Residue replacements in a nanobody directed at an NPCBM/NEW2 domain-containing protein

The target is an NPCBM/NEW2 domain-containing protein from Actinomycetes: MHAESYVDIYLGGRCTSFTAEIGVDDEVGPSGSVEFEVSADGVSRYVSPTLTGDDDAVPIAVDVAGAKVLRLKVAVGANGNAHDHADWAAATVHCGS

The starting binder is a nanobody, numbered sequentially along its chain: QVQLVETGGGLVQAGGSLRLSCAASGRSISDYSIAWFRQAPGTEREFVALILSSGGEIYADSVKGRFVISRDNDKNMAYLQMNSLKSEDTAIYYCGADDAYGIPGYRSPDSYDYWGQGTQVTVSS

Structure prediction before any mutation:
């Protein structure tokens, strides 16, 4: 069984975009593997390829218009615990009112 | 597939303003996120701004507060209002399009499948 963690953020339908720099700490090297997912009201809007500590951080921009709840999910592969080293750096939602 | 044409470039004095247009045809722009990139001689295309299909706006730090991206889905147009122009803004400006809800590497030109031919902006001192 692969380990997962997530955070739910209430947006109330007032936001349009989510941006972040996703990545895995360099310290875990190629052994740490992580998949990132952004979903809006239970619908997947973005799934990363498997990232490792050897990958550069990836800037992402995700359309979240109309979403009441945004989920930021991290899943690790068979090597177990790399989600503790996963980063949603500079995570930002842009909201109107 | 969508076809894009940029217009509105020209010569302008530093501190001046220009408005670039990105006209789309073949498909409705409403299905696309639209980005502006620019390229000065001897450089790679540089991210300027992105407007998501929903209207969410993302800007490069170098243009925040000076440039405004917008879209008009009824006219099948996107725009880049450029204010307080500097000599460093001199470049060929390109609009690009992508139809995904999430754009990995949105600051890279490789993330966009469709491009216009570009319009020259020259800022004189």
């Amino acid at each position: 069984m692969h380990a997962e963690s997530y955070v739910d953020i209430y947006l109330g339908g007032r936001c349009t975009s989510f941006t972040a720099e996703i990545g895995v700490d360099d310290e875990v090297g190629p052994s740490g593997s992580v998949e990132f997912e952004v979903s809006a009201d239970g619908v997947s809007r973005y799934v990363s390829p498997t990232l490792t500590g050897d990958d550069d951080a990836v800037p992402i921009a995700v359309d979240v218009a109309g979403a009441k709840v945004l989920r930021l999910k991290v899943a690790v592969g068979a090597n177990g615990n790399a989600h503790d080293h996963a980063d949603w750096a500079a995570a930002t939602v842009h909201c109107g009112s | 597939q969508v076809q894009l044409v940029e217009t509105g470039g020209g010569l302008v004095q530093a501190g001046g303003s220009l408005r670039l247009s990105c006209a789309a045809s073949g498909r409705s722009i409403s299905d696309y996120s639209i980005a502006w990139f620019r390229q000065a001689p001897g450089t790679e295309r540089e991210f300027v701004a992105l407007i998501l299909s929903s209207g969410g706006e993302i800007y490069a730090d170098s243009v925040k507060g000076r440039f405004v991206i917008s879209r008009d889905n009824d006219k099948n147009m996107a725009y880049l209002q450029m204010n307080s122009l500097k000599s460093e803004d001199t470049a060929i400006y390109y609009c690009g399009a992508d139809d995904a809800y999430g754009i990995p590497g949105y600051r890279s030109p490789d993330s966009y499948d469709y491009w216009g031919q570009g319009t020259q902006v020259t800022v004189s001192s």

All structures and effects described here come from computation, not from experiment.

The first design combines S53H and Y106K in the binder, which appear to impair predicted binding severely. Originally, S53 hydrogen-bonds to target D63, and the Y106 ring lies against target P59, I60 and A61. The variant cannot be placed reliably on the target, and either replacement could be responsible.

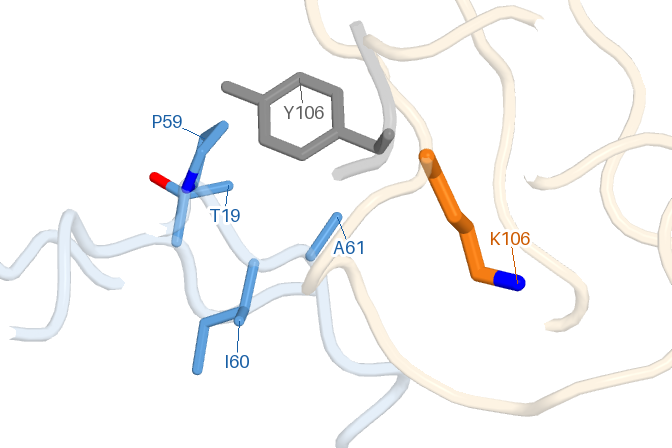
Y106K laid onto the earlier pose, with the old side chain gray, the new one orange and target T19, P59, I60 and A61 blue. Here and below, any dashes link polar atoms that lie close in one sampled model; only those that persist from model to model count as bonds in the text.

If I58V is applied to the starting binder, binding is predicted to go down. The shorter side chain still rests on target T19, but binder S54 loses contact with target A65, and binder G102 loses its backbone hydrogen bond to target R45. The cost may therefore be indirect.

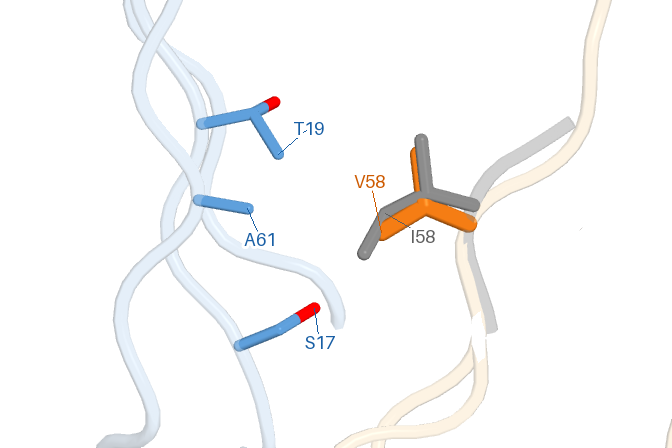
I58V beside target S17, T19 and A61.

With L52I and I103L in place, the binder is expected to bind far worse. L52, in CDR2, packs against target S17 and D63, while I103, in CDR3, pairs its backbone with target A61. No dependable arrangement emerges afterward. Both replacements preserve size and hydrophobicity, so branching may matter at one or both sites.

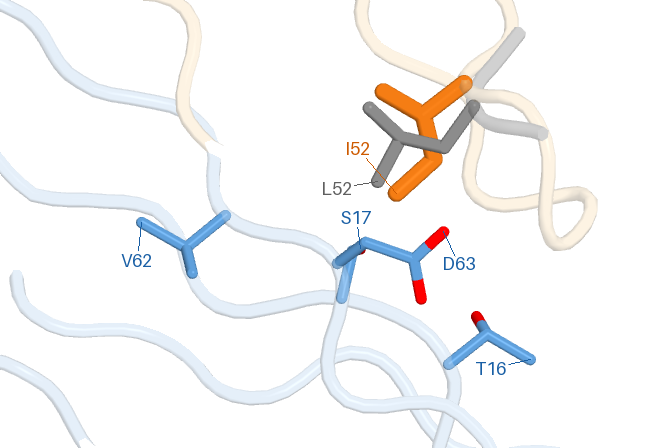
L52I beside target T16, S17, V62 and D63.

Y106K alone appears to weaken predicted binding greatly, leaving the binder's position uncertain even without S53H. A flexible, charged lysine is probably a poor substitute for a ring covering the nonpolar target stretch of P59, I60 and A61.

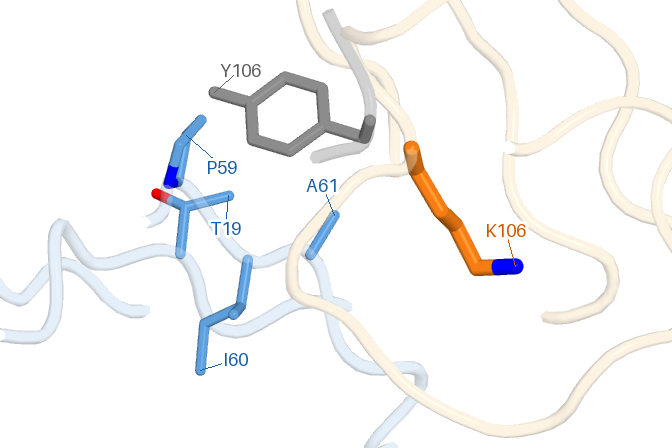
Y106K laid onto the earlier pose, near target T19, P59, I60 and A61.

If S53Y and Y101F are applied, predicted binding stays about flat. Binder residue 53 exchanges its hydrogen bond to target D63 for packing against it. F101, like the tyrosine, lies against target R45 and bonds to the backbone of D63, suggesting that the hydroxyl is dispensable. The starting sequence remains the working design.

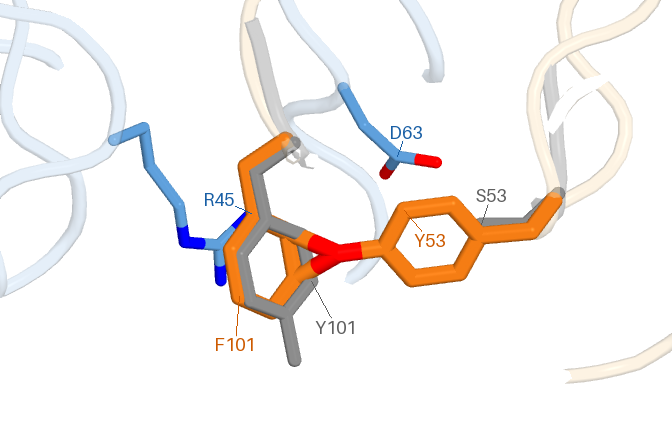
Y101F and S53Y with target R45 and D63.

With I58R and Y101L in place, the binder is predicted to bind much worse. I58 had touched target T19, and Y101 target R45 and D63, but the new contacts cannot be assigned. A long, charged side chain at 58 or the loss of the flat ring at 101 could each be at fault.

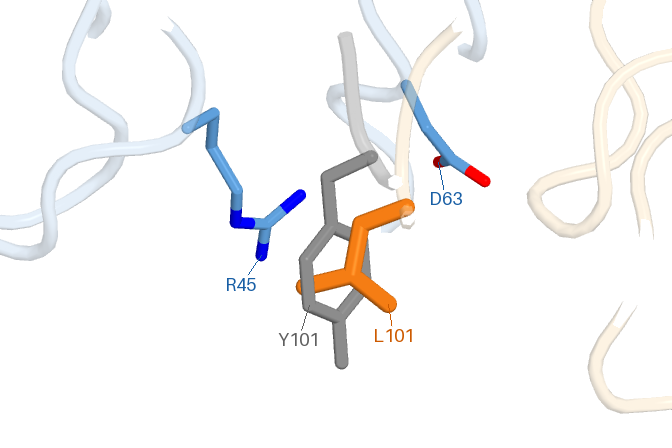
Y101L laid onto the earlier pose, near target R45 and D63.

S54K with I103M appears to impair modelled binding. S54 had hydrogen-bonded to target D63 through both backbone and side chain and touched target A65, while I103 had bonded to the backbone of target A61. Lysine may fit poorly in so close a site, but the variant yields no trustworthy structure, and methionine may contribute.

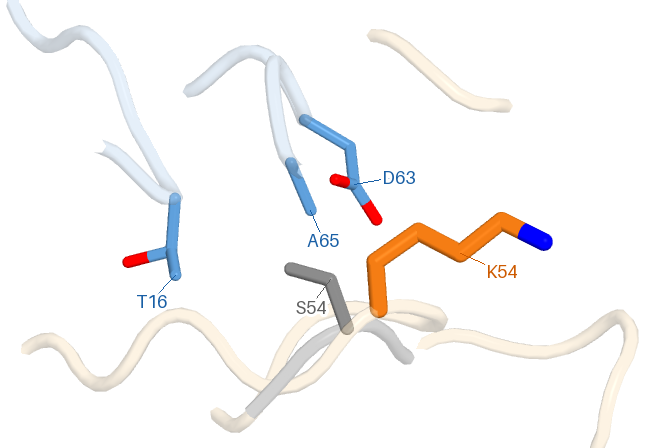
S54K beside target T16, D63 and A65.

If L52I and I103F are applied, binding is expected to fall sharply. The model is too uncertain to show what becomes of the former contacts with target S17, D63 and A61. Both designs containing L52I fare badly, which casts suspicion on branching next to the backbone there, although both also alter binder position 103.

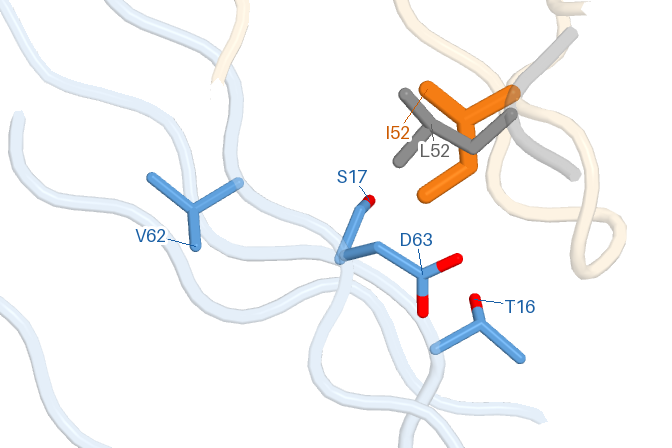
L52I with target T16, S17, V62 and D63.

With S54G and I58V in place, the binder is predicted to bind better, and this becomes the working design. G54 gives up the serine's side-chain bond to target D63 and its contact with A65, but keeps the backbone bond to D63. V58 still meets target T19, and binder Y101 gains packing against target D63. Since I58V alone was unfavorable, the gain points to glycine, which may let the loop settle more comfortably.

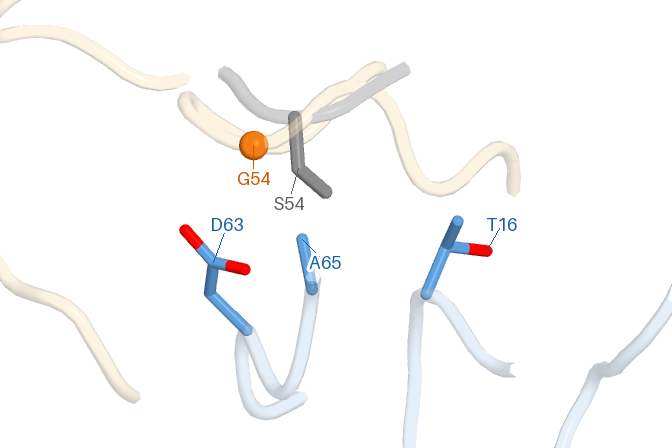
S54G beside target T16, D63 and A65.

G54S with G56L appears to damage predicted binding badly. G54 had bonded to target D63, and G56 had only grazed target T16 and S17. The complex now has no reliable geometry. The earlier I58V design differs from this one only at 56 and kept its placement, so the leucine probably crowds the target or distorts the loop.

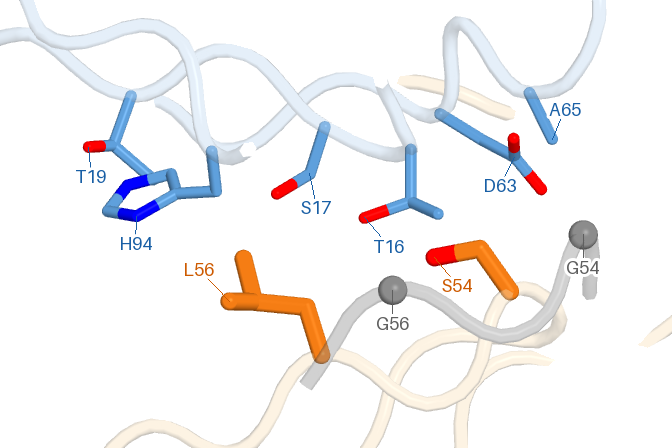
G56L and G54S near target T16, S17, D63 and A65.

If G55F and G56L are applied, computed binding drops steeply. G55 had lightly brushed target T16, and G56 both T16 and S17, but their successors cannot be located with confidence. Sparse contact need not mean spare room, since glycine also permits turns that larger residues resist.

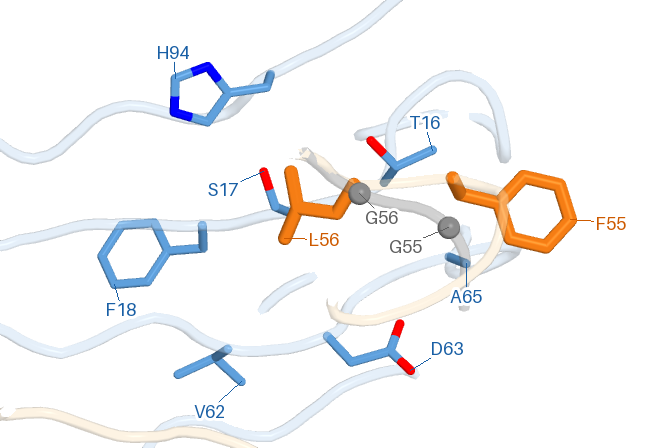
G56L and G55F laid onto the earlier pose, near target T16, S17 and D63.

With S53E and I103Y in place, the binder is expected to bind worse. Glutamate replaces a hydrogen bond to target D63 with a nearby like charge, which is probably repulsive. Y103 packs against target P49 and V58 but loses the backbone bond to A61. Binder Y101 and G102 also lose their backbone bonds, and new contacts from binder Y101 to target Y46 and from binder Y106 to target P59 seem not to compensate.

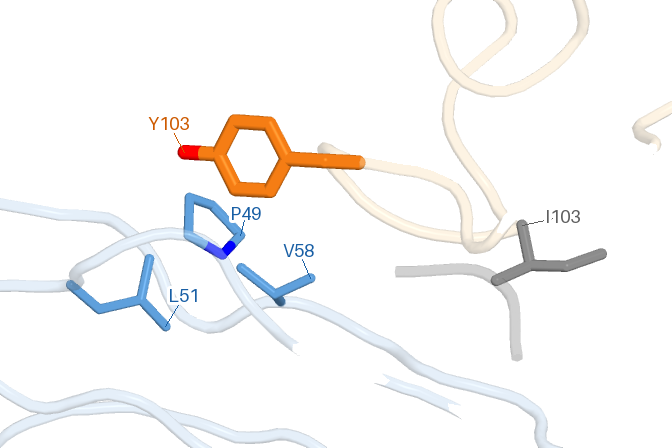
I103Y with the old binder laid onto the new pose, near target P49, L51 and V58.

I103L with G105A appears to reduce predicted binding greatly. The two positions keep their backbone hydrogen bonds to target A61 and P59, respectively, so the contacts do not explain the loss.

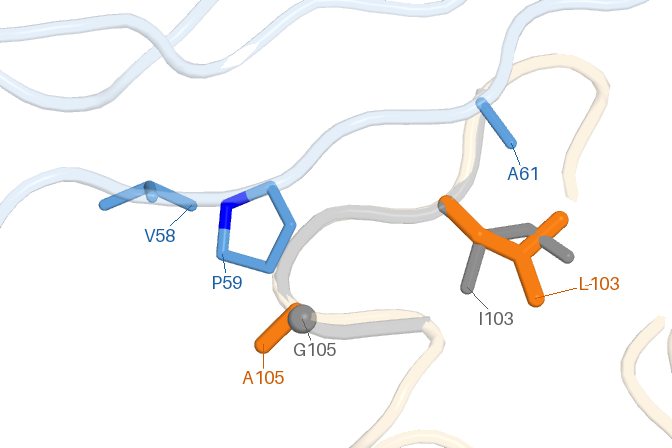
I103L and G105A with target V58, P59 and A61.

If L50E and G56V are applied, binding is predicted to go far down. L50 had made marginal contact with target A61, and G56 with target T16 and S17, and no credible complex is obtained afterward. The cause could be a charge in nonpolar surroundings at 50 or, again, bulk at 56.

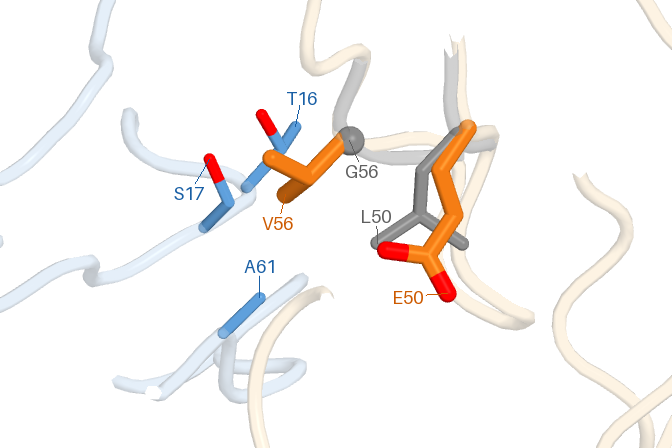
G56V and L50E laid onto the earlier pose, near target T16, S17 and A61.

With L50W and Y101K in place, modelled binding is much weaker and the binder's placement is unresolved. Lysine removes the ring that lay against target R45 and D63 and could bring a positive charge near the arginine. Tryptophan may also be too large where leucine only skimmed target A61.

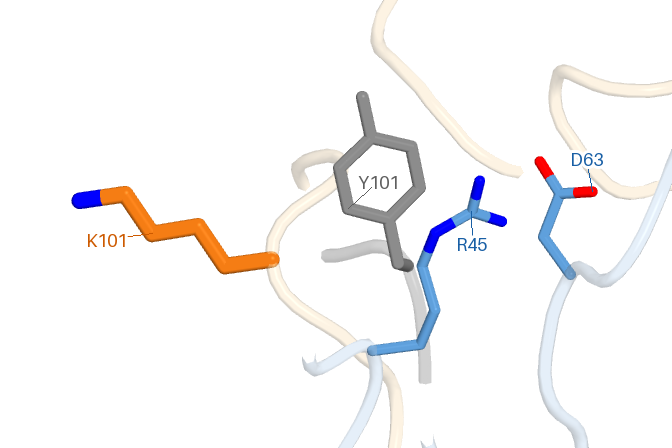
Y101K laid onto the earlier pose, near target R45 and D63.

Y106F appears to improve predicted binding and joins the working design. The ring still covers target P59, I60 and A61, although binder R107 loses its packing against P59. Taken with Y106K, this suggests that the patch prefers a nonpolar aromatic side chain and has no need of the hydroxyl.

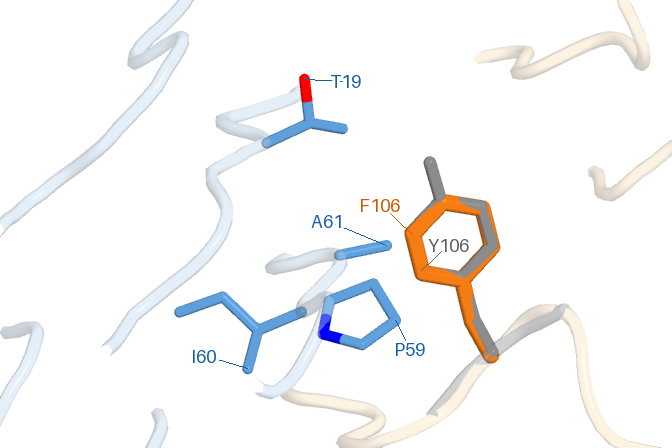
Y106F beside target T19, P59, I60 and A61.

If S53K and P104G are applied, predicted binding goes up, and both are kept. K53 loses the serine's hydrogen bond and scarcely reaches target D63. G104 trades proline's packing on target Y46 for glancing contact with Y46, V58, P59 and I60, while binder R107 regains its packing on target P59. These lighter contacts do not readily explain the gain. Attraction between lysine and aspartate, or a more adaptable CDR3 backbone, might contribute, but neither replacement is tested alone.

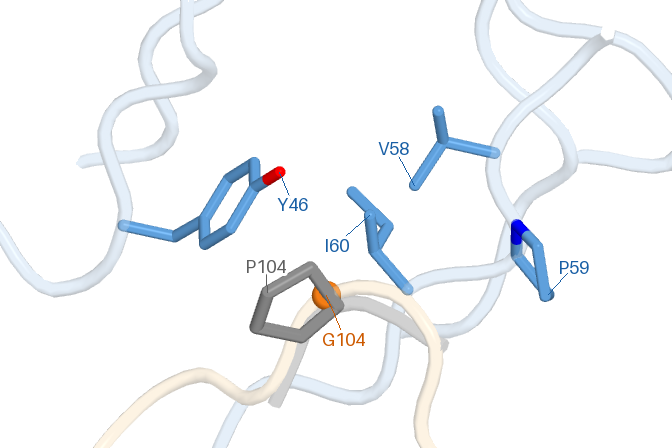
P104G beside target Y46, V58, P59 and I60.

The best design overall carries S53K, S54G, I58V, P104G and Y106F. Its interface is modelled with confidence, and it is predicted to bind far better than the starting nanobody.

Its sequence is: QVQLVETGGGLVQAGGSLRLSCAASGRSISDYSIAWFRQAPGTEREFVALILKGGGEVYADSVKGRFVISRDNDKNMAYLQMNSLKSEDTAIYYCGADDAYGIGGFRSPDSYDYWGQGTQVTVSS

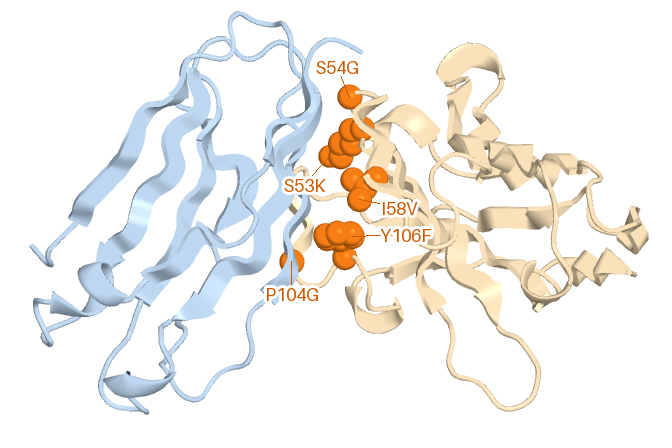
The final complex, with the target pale blue, the binder pale orange and the side chains that differ from the start as orange spheres.

The predictions favor a binder whose CDR3 pairs backbone to backbone with the target's strands: Y101 with target D63, G102 with R45, I103 with A61 and G105 with P59. Around this pairing, they favor an aromatic ring at binder 101 against target R45 and phenylalanine at 106 over target P59 to A61. Binder R107, which is never varied, adds a salt bridge to target E21. In CDR2, the preferred arrangement has leucine at 52 against target S17 and D63, and glycine at 54 bonding to D63 through its backbone. Binder position 53 seems more tolerant, with lysine favored in the company of glycine at 104.

The predictions argue most directly against lysine at binder 106 and bulk at 56. On the weaker evidence of paired replacements, they also discourage a negative charge at 53, loss of the ring at 101, and changes to the binder's L50, L52, G55, I103 or G105, even changes that look conservative.